User: The target is a bacterial nucleoid-associated protein: MSILDQGKMLLKAKQMQKELKNIEVEAQSGDGSITVVVNGEMHLKELTLDESFLKPENKRQLEKNIQQTISEAMSRAQAITAEKTREIMKGMNLNIPGL
The starting nanobody, numbered sequentially along its chain: QVQLQESGGGLVQAGGSLRLSCAASGSTSGINGMGWYRQAPGKEREFVAGILRVGVRNYADSVKGRFTISRDNAKNTVYLQMNSLKPEDTAVYYCAVDYDKRLTYPSTEEEEYDYWGQGTQVTVSS

Folding the sequences together gives this model.
Amino acid sequence: MSILDQGKMLLKAKQMQKELKNIEVEAQSGDGSITVVVNGEMHLKELTLDESFLKPENKRQLEKNIQQTISEAMSRAQAITAEKTREIMKGMNLNIPGL
Amino acid sequence: QVQLQESGGGLVQAGGSLRLSCAASGSTSGINGMGWYRQAPGKEREFVAGILRVGVRNYADSVKGRFTISRDNAKNTVYLQMNSLKPEDTAVYYCAVDYDKRLTYPSTEEEEYDYWGQGTQVTVSS
């Protein structure tokens, strides 16, 4: 791999990081009590709870919904990251086992 | 076929806000991605923001943090809330949708969008 090829890879990685940062994944719990936004860098950007569900008797259900909703958003964000990584590697004509 | 109707454009002072709407009608069940492009005079058309039916959003760097895209799936309508507007945001804004595509995130490539609106003018005065 040449010095020029190494520079192209670094520039592409920086471009991918910017593009992933601009992609946001929203997930919502089935009952609508929880909305979560995660970006393509796996940063949690927003956690919103519906006020009508903020009652002591809902504590355990809200905790479960939060965990499940974050997991869903993260899983979808990971899929997007994998897809964009594969596209970048194809564009750079790199052989990546398993892709 | 799918028809797109944009609304909400106009003249606003720098720092101001506008909210664009685009309602899709016709054979809408196959629509997945909806989004906005813009074209200033003498410039190429550029991606602004997009959103999939399942709530995956993508933004151009130049608008991230100032613009928010949302959609109402029941109404087949996409919205673009534009805050902190700058003279550089002056352009014709086009609504675009993809049809029967299995995108996992809103594409920035024009060729991925099958139907386009006629555009709505946004003018930001200094």

Reply: All structures and outcomes here come from computation, not experiment.

User: Does Y to H at position 59 reduce the binder's affinity?

Reply: Yes, predicted affinity decreases. The binder's Y59, in CDR2, makes a backbone hydrogen bond with the target's N22. Histidine could do likewise, yet the complex cannot be modelled reliably, so the cause is unclear. The starting sequence remains the working design.

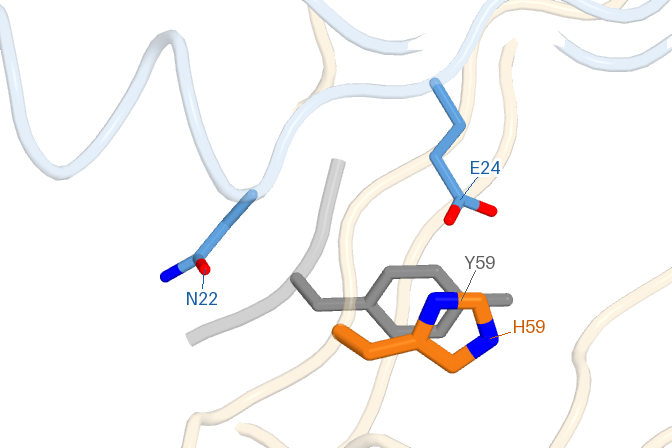
Y to H at position 59 near the target's N22 and E24, with the old side chain gray, the new one orange and target residues blue. These views use one predicted model apiece and draw its polar contacts as dashes; the discussion ignores those that don't recur across predictions.

User: Can you tell me whether Y to H at 59 plus Y to N at 105 damages the interface?

Reply: Yes, predicted binding suffers greatly, and no dependable arrangement emerges. The binder's Y105, in CDR3, rests against the target's I23, I80 and K84 and hydrogen-bonds to E87. This candidate fares worse than H59 alone, suggesting that the ring matters.

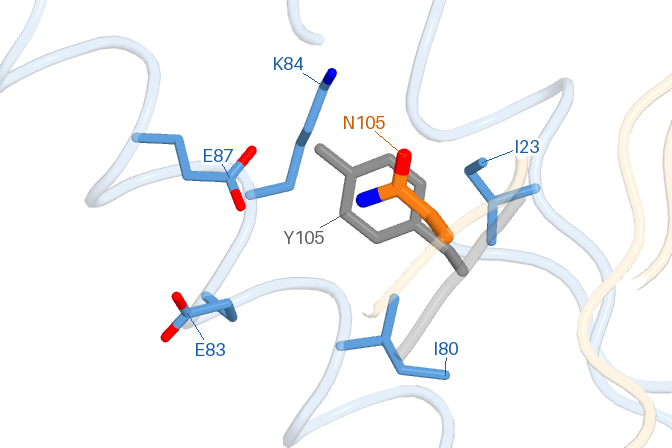
Y to N at 105, with the target's I23, I80, K84 and E87.

User: Imagine the working design with only N to S at 58. How would affinity compare?

Reply: Predicted affinity is lower. N58, in CDR2, sits against the target's I23, whereas the shorter serine only grazes I23 and N22. The binder's framework residue K64 also trades its salt bridge with the target's E24 for a hydrogen bond to N22.

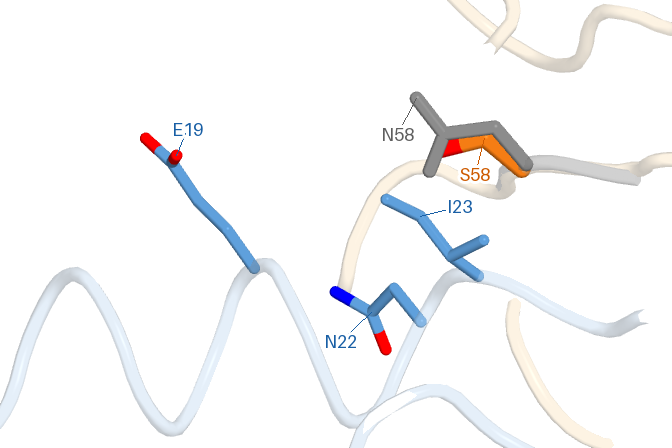
N to S at 58, with the target's E19, N22 and I23.

User: Predict how N to S at 58 with Y to M at 105 affects complex formation.

Reply: It is predicted to be strongly disfavoured, more than with S58 alone. The binder's placement is uncertain, but methionine, though hydrophobic, lacks tyrosine's flat ring and the hydroxyl that can reach the target's E87.

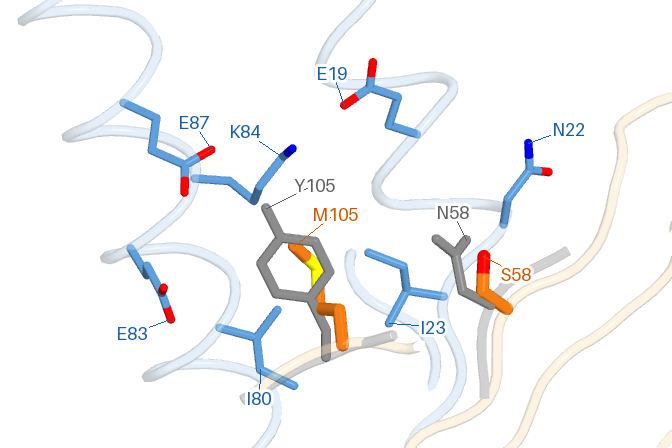
N to S at 58 and Y to M at 105, with the target's I23, I80, K84 and E87.

User: Does V to D at 54 with T to I at 104 reduce affinity?

Reply: No, predicted affinity increases. In CDR2, D54 keeps valine's backbone hydrogen bond to the target's R76 and adds a salt bridge to it. In CDR3, I104 gives up threonine's hydrogen bond to the target's E83 for nonpolar contact with A79 and I80. Either replacement could be responsible, and both enter the working design.

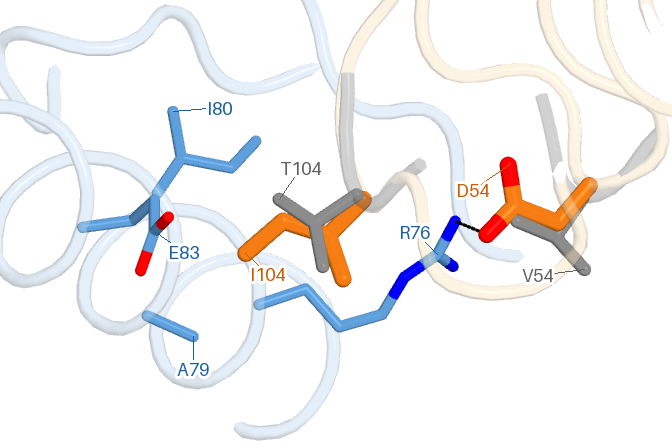
V to D at 54 and T to I at 104, with the target's R76, A79, I80 and E83.

User: Would N to R at 58 damage the interface?

Reply: No, binding is expected to hold about level. Arginine preserves contact with the target's I23 and forms a salt bridge with E19, but brings positive charge near K84. These effects may cancel, and N58 stays.

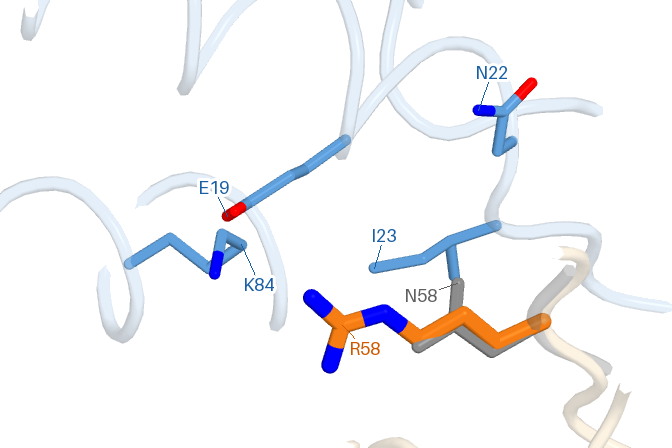
N to R at 58, with the target's E19, I23 and K84.

User: How would a version differing only by V to L at 56 compare?

Reply: Its predicted affinity is much lower. V56, in CDR2, lightly brushes the target's I23, E24, V25, R76 and I80. Leucine yields no trustworthy model, perhaps because its longer side chain crowds this spot.

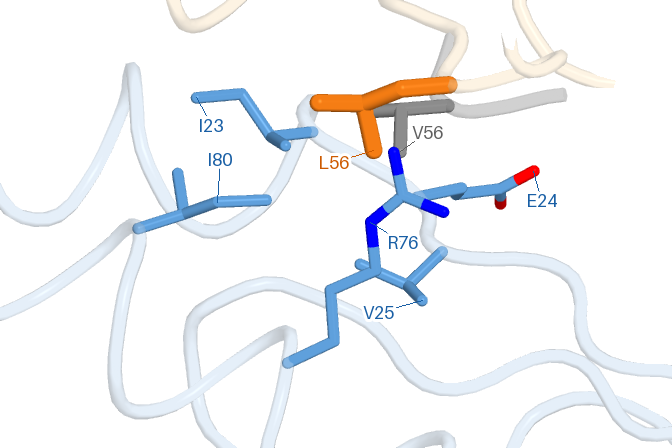
V to L at 56, with the target's I23, E24, V25, R76 and I80.

User: Predict the outcome of Y to W at 59 with Y to R at 105.

Reply: Complex formation is predicted to be strongly disfavoured, with no reliable structure. Tryptophan adds bulk where the binder meets the target's N22, and arginine may be ill-suited to the patch formed by I23, I80 and K84. Their effects cannot be separated.

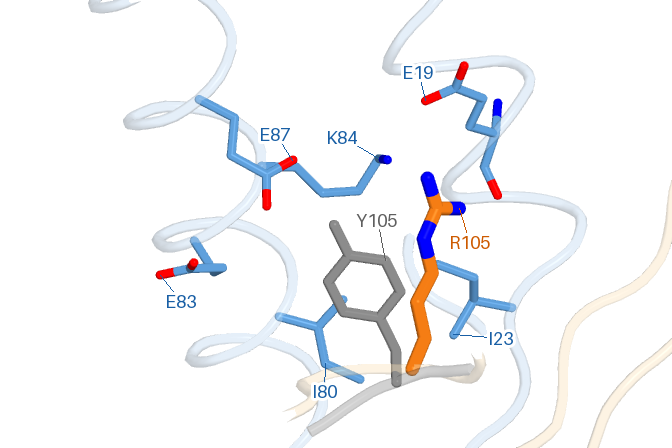
Y to R at 105, laid onto the earlier design's pose, with the target's I23, I80, K84 and E87.

User: Does R to N at 57 reduce affinity?

Reply: Yes, predicted affinity falls sharply. R57, in CDR2, pairs its backbone with the target's E24 and forms salt bridges with E24 and E26. The variant's placement is uncertain, but short, neutral asparagine cannot supply that charge pairing.

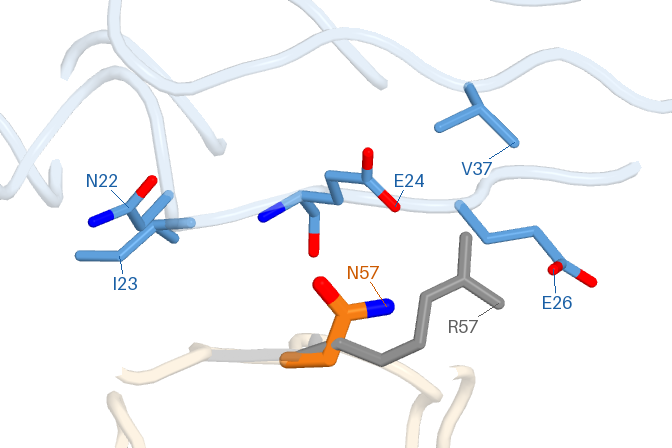
R to N at 57, laid onto the earlier design's pose, with the target's E24 and E26.

User: Can you tell me whether N to D at 58 harms the interface?

Reply: Yes, predicted binding suffers. Aspartate still contacts the target's I23 and gains a salt bridge with K84. However, the binder's D54 loses its backbone hydrogen bond to R76, I104 leaves A79, and Y59 bonds differently to N22. Those shifts may outweigh the new bridge.

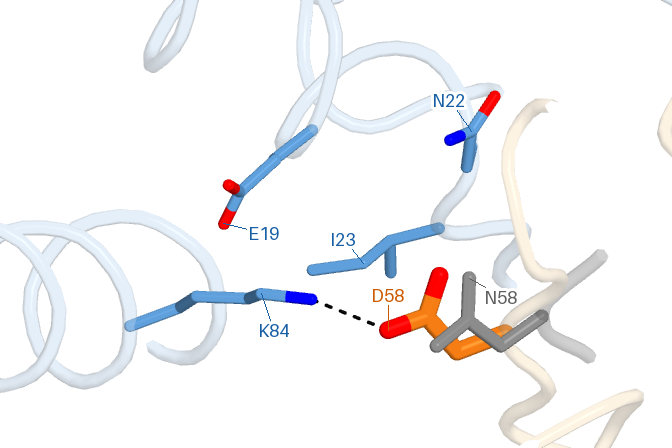
N to D at 58, with the target's E19, I23 and K84.

User: Imagine changing only G to R at 55. How would affinity compare?

Reply: Predicted affinity is higher. G55, in CDR2, has little contact with the target's E24 and E26, whereas arginine lies against E26 and forms a salt bridge with it. That apparently outweighs losing the bridge from the binder's R57 to E24. R55 joins the working design.

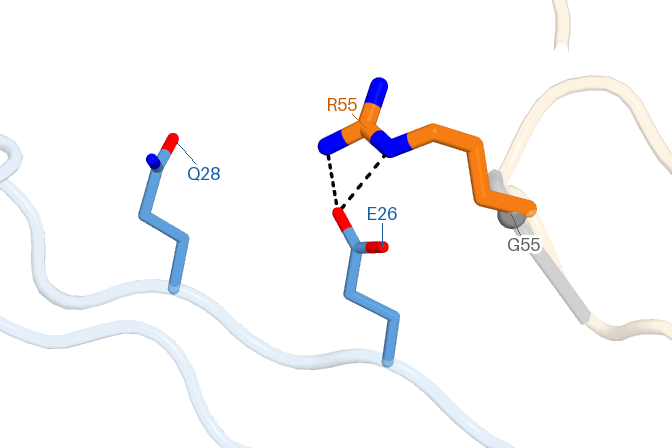
G to R at 55, with the target's E26 and Q28.

User: Predict the outcome of Y to V at 59 with Y to N at 105.

Reply: Complex formation is predicted to be strongly disfavoured. V59 loses the backbone bond to the target's N22. N105 still meets I23 but loses I80, K84 and E87, and the binder's I104 slips off A79. New bonds from the binder's R57 and K64 evidently do not compensate.

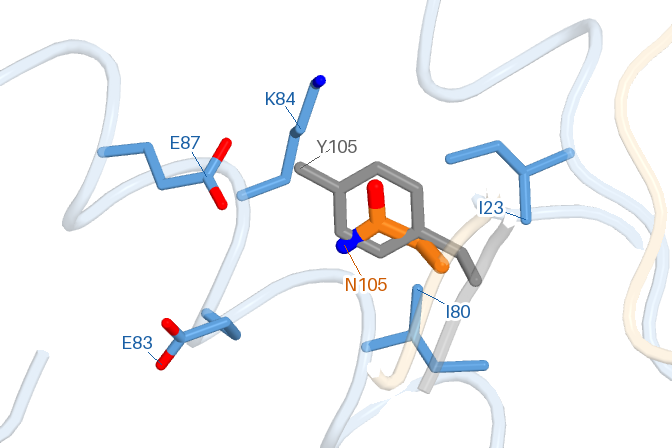
Y to N at 105, with the target's I23, I80, K84 and E87.

User: Does R to Y at 57 with Y to L at 105 reduce affinity?

Reply: Yes, predicted affinity drops steeply, and the complex cannot be placed with confidence. The pair removes both the charge facing the target's E26 and the hydroxyl bonded to E87, so either may contribute.

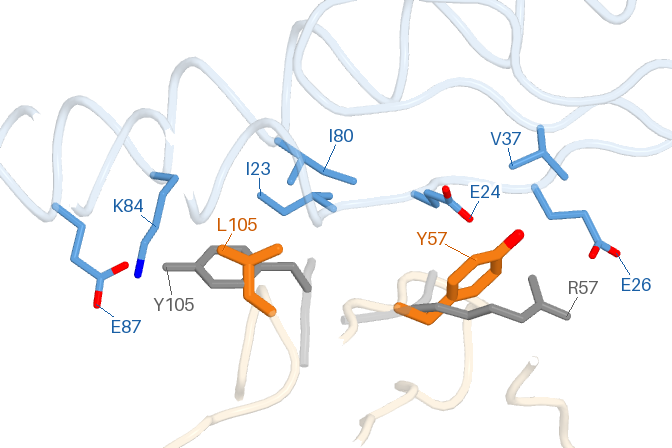
R to Y at 57 and Y to L at 105, with the target's I23, E24, E26, I80 and E87.

User: Would Y to V at 59 with I to V at 104 damage the interface?

Reply: Yes, binding is expected to suffer. Here V59 retains the backbone bond to the target's N22. The smaller V104 keeps contact with E83 but loses A79 and I80. That lost packing may matter, though neither replacement is isolated.

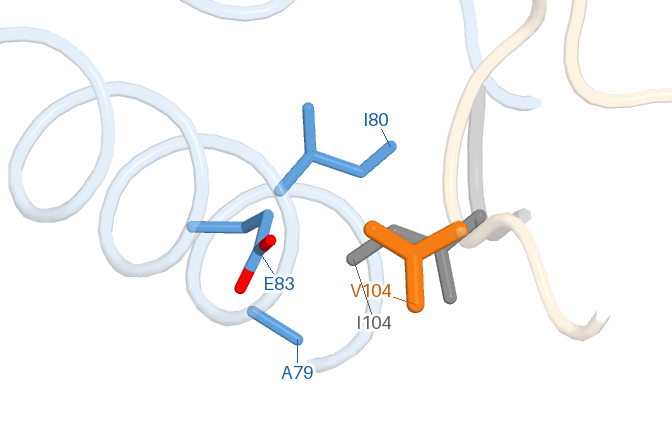
I to V at 104, with the target's A79, I80 and E83.

User: How would a version differing only by V to T at 56 compare?

Reply: Its predicted affinity is higher. Valine makes only glancing contacts, while threonine hydrogen-bonds to the target's R76, and the binder's R57 regains its bridge to E24. Threonine probably suits this spot by adding a hydroxyl without leucine's bulk. The working design takes T56.

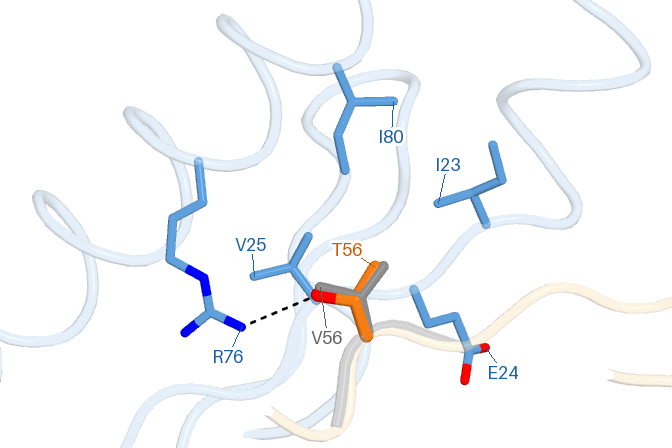
V to T at 56, with the target's E24, V25, R76 and I80.

User: Predict the outcome of R to Y at 57 alone.

Reply: Complex formation is predicted to be disfavoured. Tyrosine keeps the backbone bond with the target's E24, lies against E24 and E26, and hydrogen-bonds to E26, but arginine's salt bridges vanish. As with asparagine, the missing charge is the likely cost.

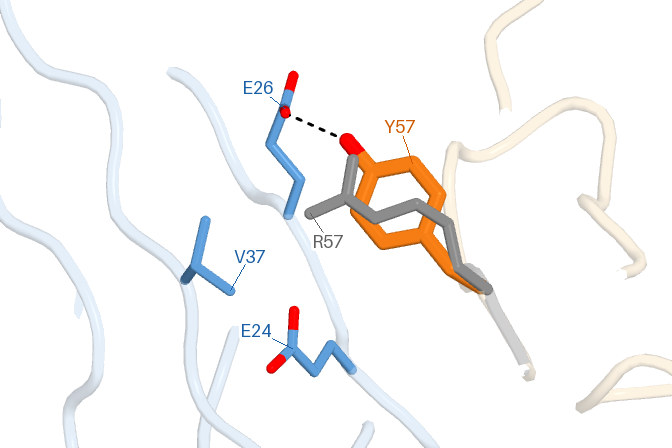
R to Y at 57, with the target's E24, E26 and V37.

User: Does G to S at 30 reduce affinity?

Reply: No, predicted affinity is about steady. Neither residue at this CDR1 position makes lasting contact with the target, and G30 stays.

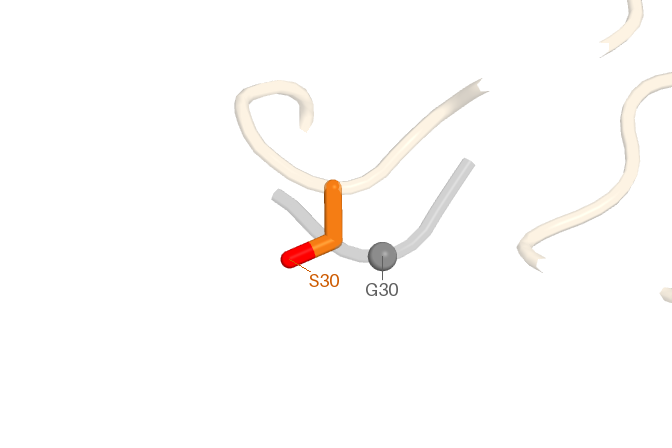
G to S at 30, with no target residue close enough to draw.

User: Which design is best overall, and what does this target want?

Reply: The best carries D54, R55, T56 and I104, and is predicted to bind far better than the start: QVQLQESGGGLVQAGGSLRLSCAASGSTSGINGMGWYRQAPGKEREFVAGILRDRTRNYADSVKGRFTISRDNAKNTVYLQMNSLKPEDTAVYYCAVDYDKRLIYPSTEEEEYDYWGQGTQVTVSS

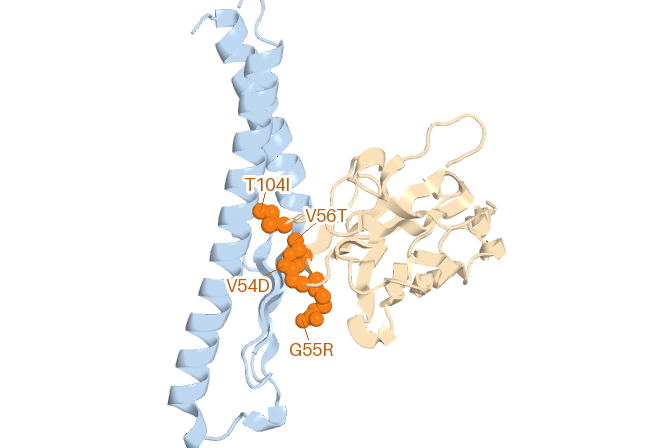
The final complex, with the target pale blue, the binder pale orange and the changed side chains as orange spheres.

The predictions favour a CDR2 whose backbone pairs with the target's E24 and N22 through binder positions 57 and 59. They favour arginines at 55 and 57 facing the acidic strand, although in the final model R55 simply rests against E26 while R57 makes the salt bridges. The target's R76 suits an acidic residue at 54 and a small hydroxyl-bearing one at 56. The binder's framework residues D61 and K64 add charge pairs with the target's K18 and E24.

In CDR3, they favour isoleucine at 104 against the target's A79 and I80, though it is only tested alongside other replacements. Tyrosine at 105 covers the target's I23, I80 and K84 while bonding to E87, and every candidate replacing it fares far worse, always with a second change present.

The predictions argue against leucine at 56, neutral residues at 57, serine or aspartate at 58, and replacing either Y59 or Y105.